Side-chain substitutions in a minibinder against an ankyrin repeat protein

The binder covers a surface of an ankyrin repeat domain-containing protein where exposed leucines and a tyrosine lie among aspartates and a cluster of arginines. All structures and binding effects described here are computed rather than measured.

Target sequence: MTTATLNALRDALSNDDFDTISSLIKEIRGTSVLNVALDGNGRTALMTAILYGCSVKTVARLLFAGADLNARNIHGRTAFHEAVRLADDVNTEGIVKLFINAGADLDAIDNDGWSVRDRLDDMGYTMTNLAIAA

Starting binder, 81 residues: LNGLSPEEAFERFMGELARELDPDSAQSRRVARARFLNFLDALRDAIRAEQGGTGAARALDRRLSDEFSRRYLARYPQRDD

Folding the sequences together gives this model.
């Protein structure tokens, strides 16, 4: 894996360029590189997709390629923690359902003592509201 | 906090965003989102350093996140999702 490939991935994520993202993932699929930090805040590709508000399709593509749901950035936050930071985001419900169905831990604690469950409660989401299995 | 209250820093941030990024561009809206989350983390870190705890920082994080969502994300939704 080269620095050029990581820079290309970061740039494609900033544009939600699904085709380019998919091509780059094919190059790194099955390697540890999918889960390396792309910036100085310790953000993986999955977290970077969340940072830029990428579509549910893009996030799903990364997850199915083996992106690590449990990786943490410098603040102790997973991609799921980051996904629930902004209220009323158009993609939030779809991404929340995706991460829960992928087995993400709702109760993992970031460096500020917050869990994803705490933030979902603050946003008014419930398991019934999300129409998912408990 | 550079002599600014968190609310003053947020208003300055919002002004910079409006001046520098075209909200009609999907790419610009993605960059605005990223800039806000980075701004919020920097503000959180500064408050923790000044106050020595997480409670005030967490409350501010929630309040400003709601305000950014209302003033920016709801006004300029991502349309290709």
């Amino acid at each position: 894996m080269t620095t050029a490939t990581l820079n290309a991935l970061r740039d494609a994520l900033s544009n939600d360029d699904f085709d380019t993202i998919s091509s780059l993932i094919k190059e790194i699929r099955g390697t540890s590189v999918l889960n390396v930090a792309l910036d100085g805040n310790g953000r993986t590709a999955l977290m970077t997709a969340i940072l830029y508000g990428c579509s549910v399709k893009t996030v799903a593509r990364l997850l199915f390629a083996g992106a690590d749901l449990n990786a943490r950035n410098i603040h102790g936050r997973t991609a799921f923690h980051e996904a629930v930071r902004l209220a009323d985001d158009v993609n939030t419900e779809g991404i929340v359902k995706l991460f829960i169905n992928a087995g993400a831990d709702l109760d993992a604690i970031d460096n500020d003592g917050w869990s994803v469950r705490d933030r979902l409660d603050d946003m008014g989401y419930t398991m019934t509201n999300l129409a998912i299995a408990a | 906090l550079n002599g600014l209250s968190p609310e003053e820093a947020f208003e300055r941030f919002m002004g910079e965003l409006a001046r520098e990024l075209d909200p009609d561009s999907a790419q610009s809206r993605r960059v605005a989102r990223a800039r806000f989350l980075n701004f919020l983390d920097a503000l959180r870190d500064a408050i923790r350093a000044e106050q020595g705890g997480t409670g005030a920082a967490r409350a501010l994080d929630r309040r400003l996140s709601d305000e950014f969502s209302r003033r920016y994300l709801a006004r300029y939704p991502q349309r290709d999702d």

The binder's second helix runs from target Asn15 and Asp16, across Leu51, Tyr52 and Leu86, to His75 and Asp112. Its third helix covers the neighboring strip, including target Trp114, Arg119 and Asp122. Each candidate is made from, and compared with, the best design so far, initially the starting binder.

1. According to the structural model, glutamate in place of Val31 and asparagine in place of Asp80 leave binding about the same. Position 31, on helix 2, only grazes target Tyr52 with either side chain. In the binder's tail, Asn80 removes a negative charge near target Asp16, rests on target Ser55 and hydrogen-bonds to Asn91. These contacts bring no clear benefit, and neither substitution is kept.

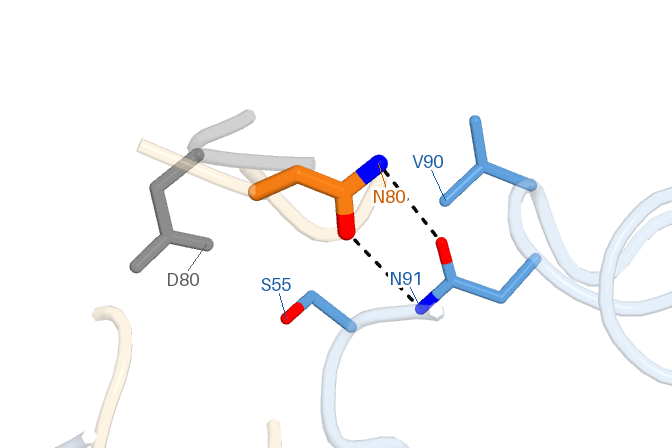
Asparagine (orange) in place of binder Asp80 (gray), with target Ser55, Val90 and Asn91 (blue). In every panel, a dashed line is a polar contact in that particular model; the discussion ignores those that don't recur across predictions.

2. With isoleucine in place of Asp61 and lysine in place of Arg62, the target is predicted to be engaged less well. On helix 3, Lys62 still lies against target Asp122, but nonpolar Ile61 cannot reproduce the aspartate's salt bridges to target Arg85 and Arg119. That lost charge pairing is the likelier cause.

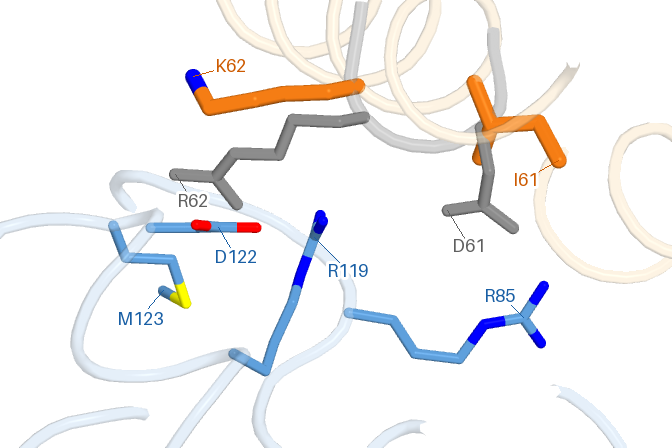
Isoleucine and lysine in place of binder Asp61 and Arg62, with target Arg85, Arg119 and Asp122.

3. Given methionine in place of Val31 and lysine in place of Leu37, the binder is expected to show a large loss in affinity. Met31 gains contact with target Tyr52, but Lys37 brings a charge against target Leu51 and Leu86, where leucine suits the nonpolar surface. It also hydrogen-bonds to the backbone of target Ile50, while binder Arg33 loses its bonds there and at Leu51, suggesting that the two compete.

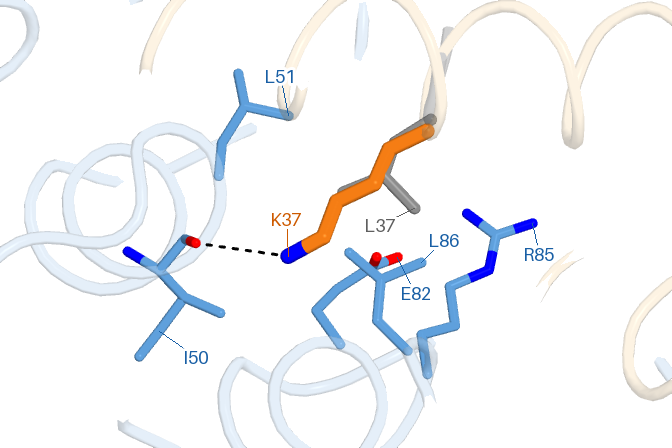
Lysine in place of binder Leu37, with target Ile50, Leu51 and Leu86.

4. For the candidate with valine in place of Arg33 and asparagine in place of Ala34, predicted affinity falls sharply. No reliable complex emerges, so only the old contacts offer clues. Arg33 hydrogen-bonds to the target backbone at Ile50 and Leu51 and pairs with Asp89, which a valine side chain cannot do. Asparagine adds bulk and polarity where Ala34 sits against target Leu51 and Tyr52.

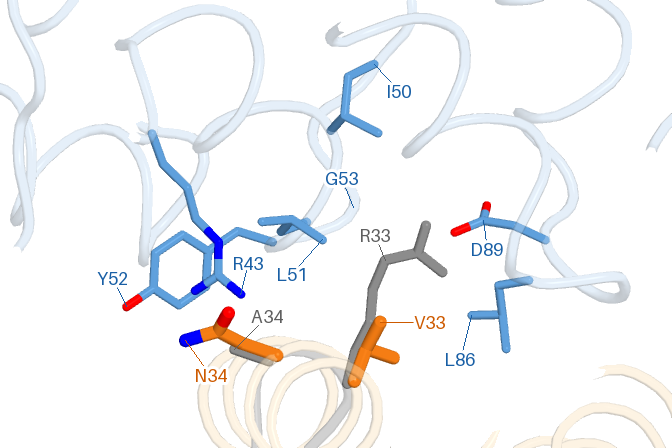
Valine and asparagine in place of binder Arg33 and Ala34, with target Ile50, Leu51, Tyr52 and Asp89.

5. In the model, histidine in place of Gln27 and lysine in place of Arg62 leave binding essentially unaffected. Where Gln27 leans on target Asn15, His27 hydrogen-bonds to it and to the backbone of target Ser14. Lys62 stays against target Asp122 but approaches the like charge of Arg119. The effects may cancel or simply be small, and the starting design is retained.

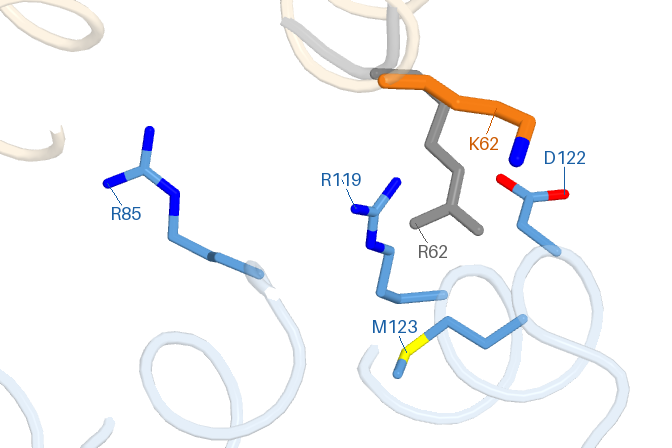
Lysine in place of binder Arg62, with target Arg119 and Asp122.

6. With leucine in place of Arg30 and alanine in place of Asp41, predicted engagement is far worse, and the binder cannot be placed with confidence. Arg30 normally pairs with target Asp16 and hydrogen-bonds to the target backbone at Tyr52 and Gly53, while binder Asp41 pairs with target Arg77 and Arg85. Nonpolar side chains can do neither job, so either substitution could be responsible.

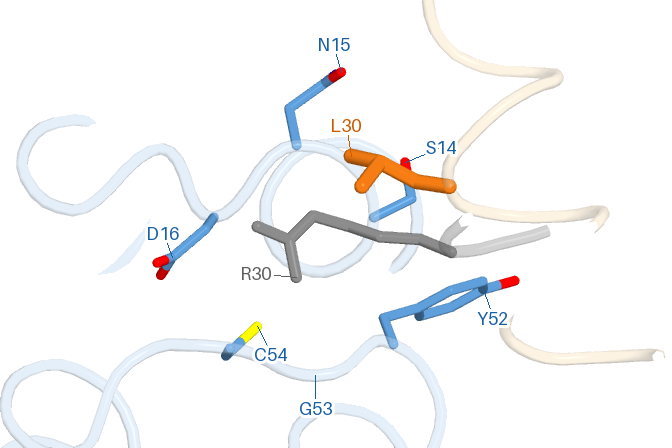
Leucine in place of binder Arg30, with target Asp16, Tyr52 and Gly53.

7. With threonine in place of Gln27 and phenylalanine in place of Val31, the binder is expected to lose affinity. The Phe31 ring reaches target Ser14 and Tyr52, but the shorter Thr27 scarcely meets target Asn15, and binder Arg33 no longer packs against target Leu51. The added contacts, including some farther along the binder, apparently fail to compensate.

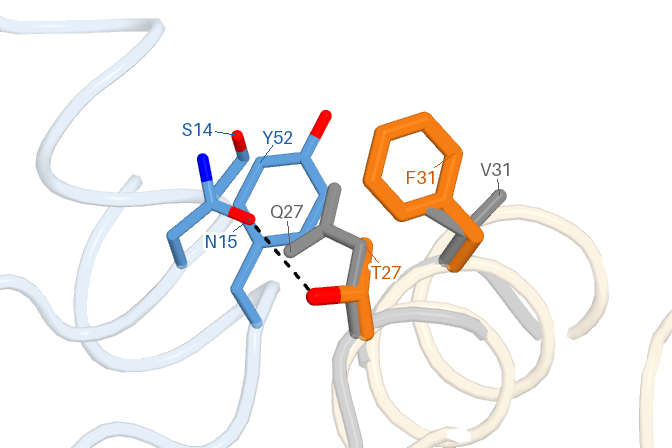
Threonine and phenylalanine in place of binder Gln27 and Val31, with target Ser14, Asn15 and Tyr52.

8. For alanine in place of Gly15 together with histidine in place of Gln27, computed affinity stays roughly level. Binder position 15, on helix 1, makes no lasting target contact either way. His27 again hydrogen-bonds to target Ser14 and Asn15, which suggests that extra bonds at this edge are worth little. Neither substitution is kept.

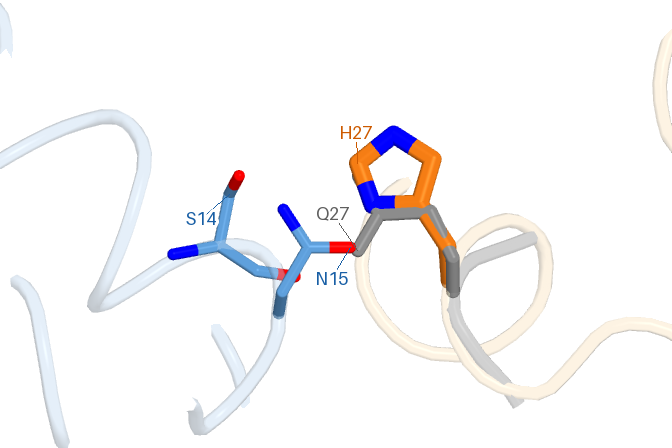
Histidine in place of binder Gln27, with target Ser14 and Asn15.

9. According to the model, proline in place of Phe36 and serine in place of Asp66 greatly decrease binding, leaving no dependable bound structure. Phe36 lies against target Leu86, whereas binder Asp66 only brushes target Ala87. Proline is the stronger suspect, because it removes the aromatic contact and lacks the backbone hydrogen needed for regular bonding within helix 2.

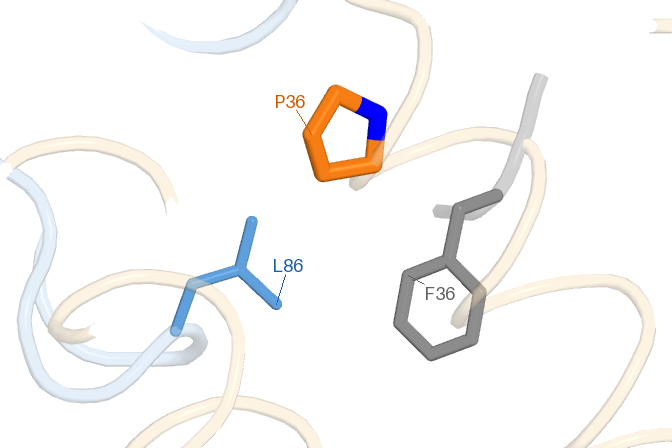
Proline in place of binder Phe36, laid onto the earlier design's pose, with target Leu86.

10. With glutamate in place of Val31 and tyrosine in place of Arg48, the target is predicted to be engaged better. The contacts do not readily explain why. Glu31 still only grazes target Tyr52, and Tyr48 gives up the arginine's salt bridge to target Asp112 without a stable replacement. Binder Gln27 gains a hydrogen bond to target Asn15, but it also does so in candidate 1, which shares Glu31. The comparison hints at Tyr48 without isolating it. Both substitutions enter the best design so far.

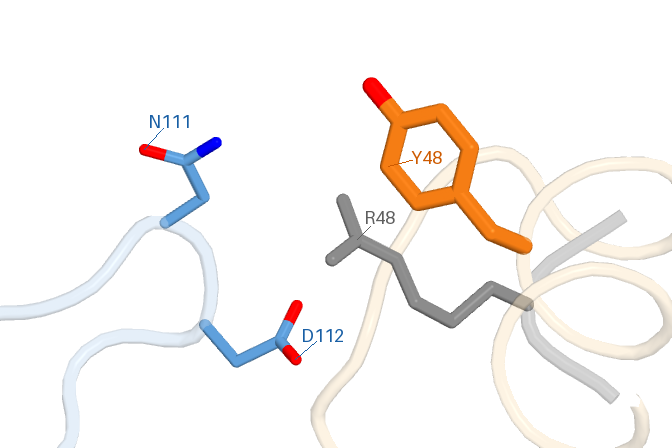
Tyrosine in place of binder Arg48, with target Asn111 and Asp112.

11. Given glutamine in place of Arg30 and glutamate in place of Asp41, the binder shows a large predicted loss in affinity, and its placement becomes uncertain. Glutamine lacks the charge that pairs with target Asp16. Glutamate preserves the charge of binder Asp41, which now bridges target Arg43, Arg77 and Arg85, but its extra length may fit that cluster poorly.

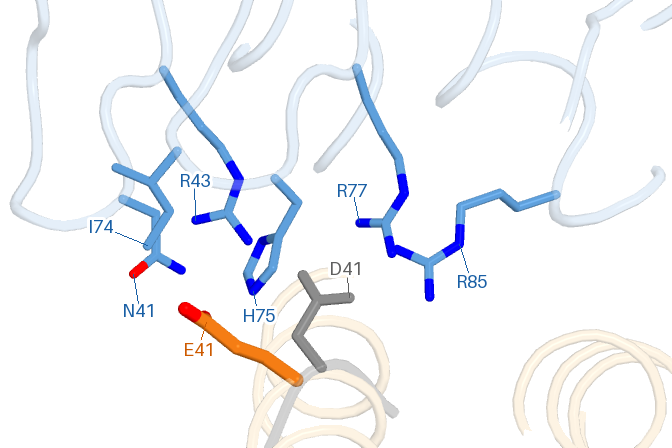
Glutamate in place of binder Asp41, laid onto the earlier design's pose, with target Arg43, Arg77 and Arg85.

12. For the candidate with leucine in place of Arg30 and lysine in place of Arg33, modelled affinity falls steeply, with no trustworthy complex to inspect. Leucine cannot pair with target Asp16. Lysine stays positive, but its amine may be a poor substitute for the broad guanidinium group with which arginine can bond to the target backbone at Ile50 and Leu51.

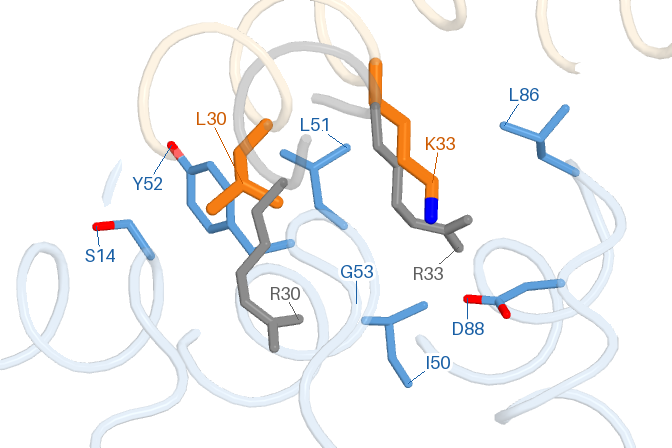
Leucine and lysine in place of binder Arg30 and Arg33, with target Ile50, Leu51, Tyr52 and Gly53.

13. In the model, leucine in place of Ala34 and valine in place of Phe36 strongly decrease binding. Leu34 touches target Leu51 and Tyr52, as alanine does, so its bulk reaches no new partner. Val36 loses the phenylalanine's contact with target Leu86. Crowding, lost nonpolar contact and valine's weaker preference for helices could all contribute.

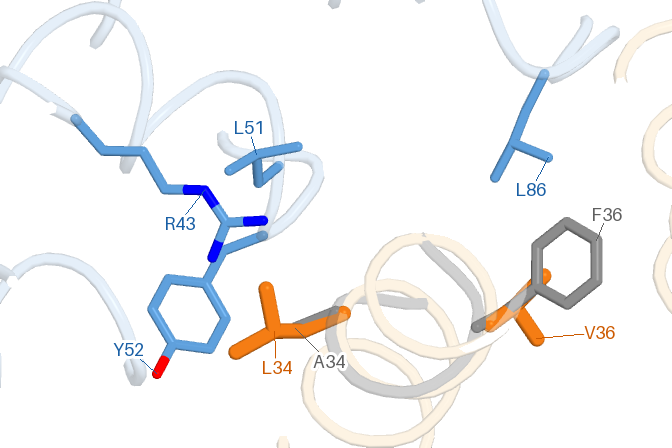
Leucine and valine in place of binder Ala34 and Phe36, with target Leu51, Tyr52 and Leu86.

14. With glutamate in place of Leu60 and lysine in place of Arg62, predicted engagement improves. Position 60 has no persistent target contact before or after. Lys62 keeps the salt bridge that arginine makes to target Asp122 and now lies against Trp114, while binder Gln78 settles against target Asp88. Lysine's hydrocarbon stem and charged tip suit an aromatic ring beside an acid, but candidates 2 and 5 carry it without a gain, so context probably matters. Both substitutions are carried forward.

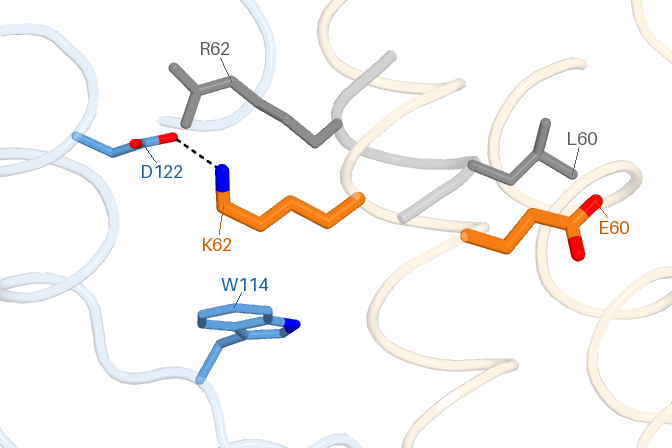
Glutamate and lysine in place of binder Leu60 and Arg62, the old binder laid onto the new pose, with target Trp114 and Asp122.

15. With arginine in place of Glu11 and lysine in place of its own Gly53, the binder is expected to lose much of its affinity. Neither position, one on helix 1 and one in a loop, holds a target contact in either form. Yet the binder shifts, parting its Arg33, Arg44 and Tyr48 from their respective interactions with target Tyr52, His75 and Asp112. The cause may be indirect, such as added positive charge or lost loop flexibility.

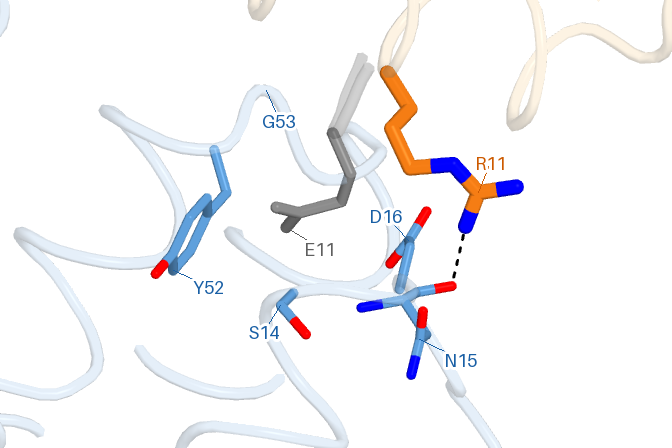
Arginine in place of binder Glu11, the old binder laid onto the new pose, with target Asn15, Asp16 and Tyr52.

16. For asparagine in place of Asp66 together with methionine in place of Gln78, predicted affinity falls. Asp66 by now forms a salt bridge to target Arg119, close to the like charge of Asp122, and neutral asparagine trades this for a hydrogen bond to that aspartate. Binder Met78 still touches target Asp88, but the backbone hydrogen bond there disappears. Either loss may matter.

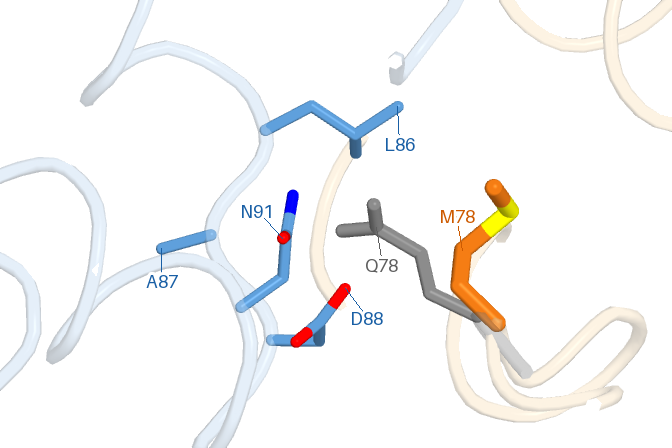
Methionine in place of binder Gln78, with target Ala87, Asp88 and Asn91.

17. According to the model, asparagine in place of Arg30 and phenylalanine in place of Leu73 greatly weaken binding. Asn30 bonds to the backbone of target Ser14 but forfeits the salt bridge to target Asp16 and the bonds to Tyr52 and Gly53. Binder Phe73 keeps contact with target Leu86 and reaches Asp88, against which binder Gln78 no longer packs. The missing arginine is the likelier cause, consistent with candidates 6, 11 and 12.

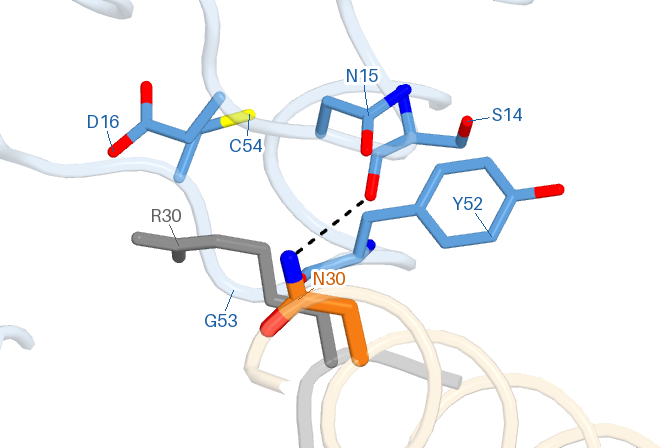
Asparagine in place of binder Arg30, with target Ser14, Asp16, Tyr52 and Gly53.

18. With valine in place of both Arg33 and Leu37, the target is predicted to be engaged far less well, and no convincing bound arrangement results. Both original side chains lie against target Leu51 and Leu86. Valines are probably too short to fill that space, and they cannot supply the arginine's hydrogen bonds.

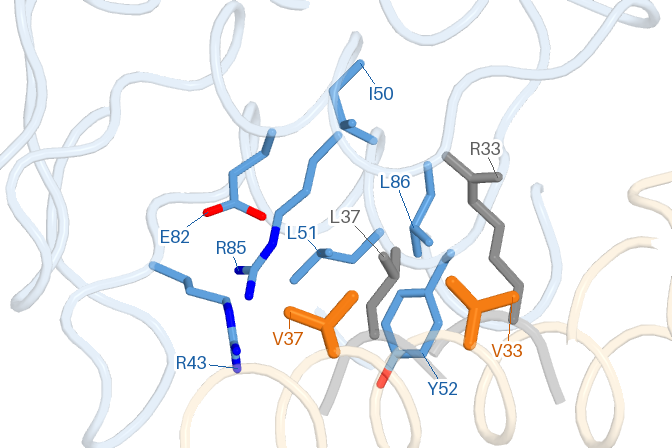
Valine in place of binder Arg33 and Leu37, with target Ile50, Leu51, Arg85 and Leu86.

19. For leucine in place of Arg33 together with asparagine in place of Asp41, computed affinity drops sharply, and the binder's position is again unresolved. Leucine offers nonpolar bulk but no side-chain bonds to the target backbone. Asparagine has aspartate's shape without the charge that complements target Arg43, Arg77 and Arg85. Their effects cannot be separated.

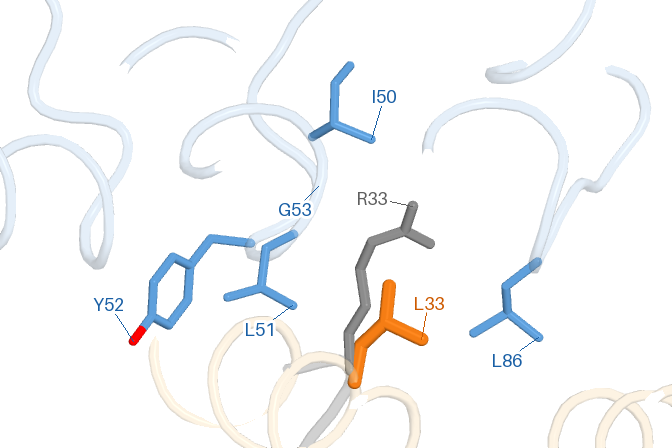
Leucine in place of binder Arg33, laid onto the earlier design's pose, with target Ile50, Leu51 and Leu86.

The best design overall is candidate 14, which carries Glu31, Tyr48, Glu60 and Lys62. It is predicted to bind far better than the starting design, and its interface is modelled with confidence.

Final sequence: LNGLSPEEAFERFMGELARELDPDSAQSRREARARFLNFLDALRDAIYAEQGGTGAARAEDKRLSDEFSRRYLARYPQRDD

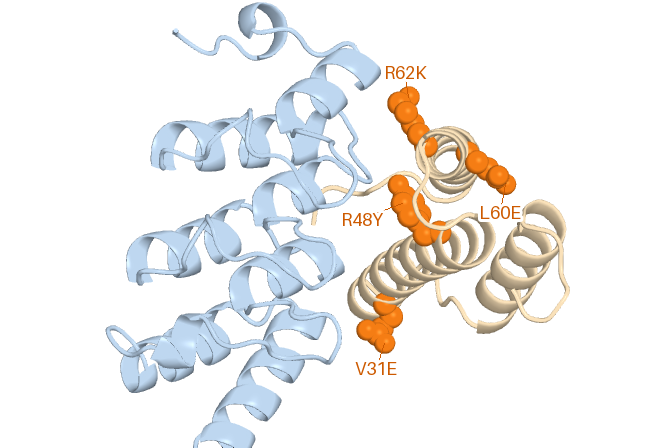
The final complex, with the target pale blue, the binder pale orange and side chains that differ from the start as orange spheres.

The predictions favor a binder whose second helix carries the interface. Arginines at binder positions 30 and 33 bond to the target backbone from Ile50 to Gly53, and the first also pairs with target Asp16. The binder's small Ala34, aromatic Phe36 and aliphatic Leu37 cover target Leu51, Tyr52 and Leu86, while its Asp41 meets the target's arginine cluster. Every candidate altering these positions fares far worse in the model, although paired substitutions leave each individual requirement an inference.

The margins allow more variety. The favored design has Tyr48 hydrogen-bonded to target Asp112, Lys62 beside target Trp114 and Asp122, Asp66 paired with target Arg119, and Gln78 against target Asp88. Binder Asp61 is retained but no longer makes its original salt bridges, so the contacts of helix 3 appear adjustable. The predictions argue against shortening or neutralizing the two central arginines, putting charge or proline into the nonpolar patch, and assuming that a residue outside the interface is free to change.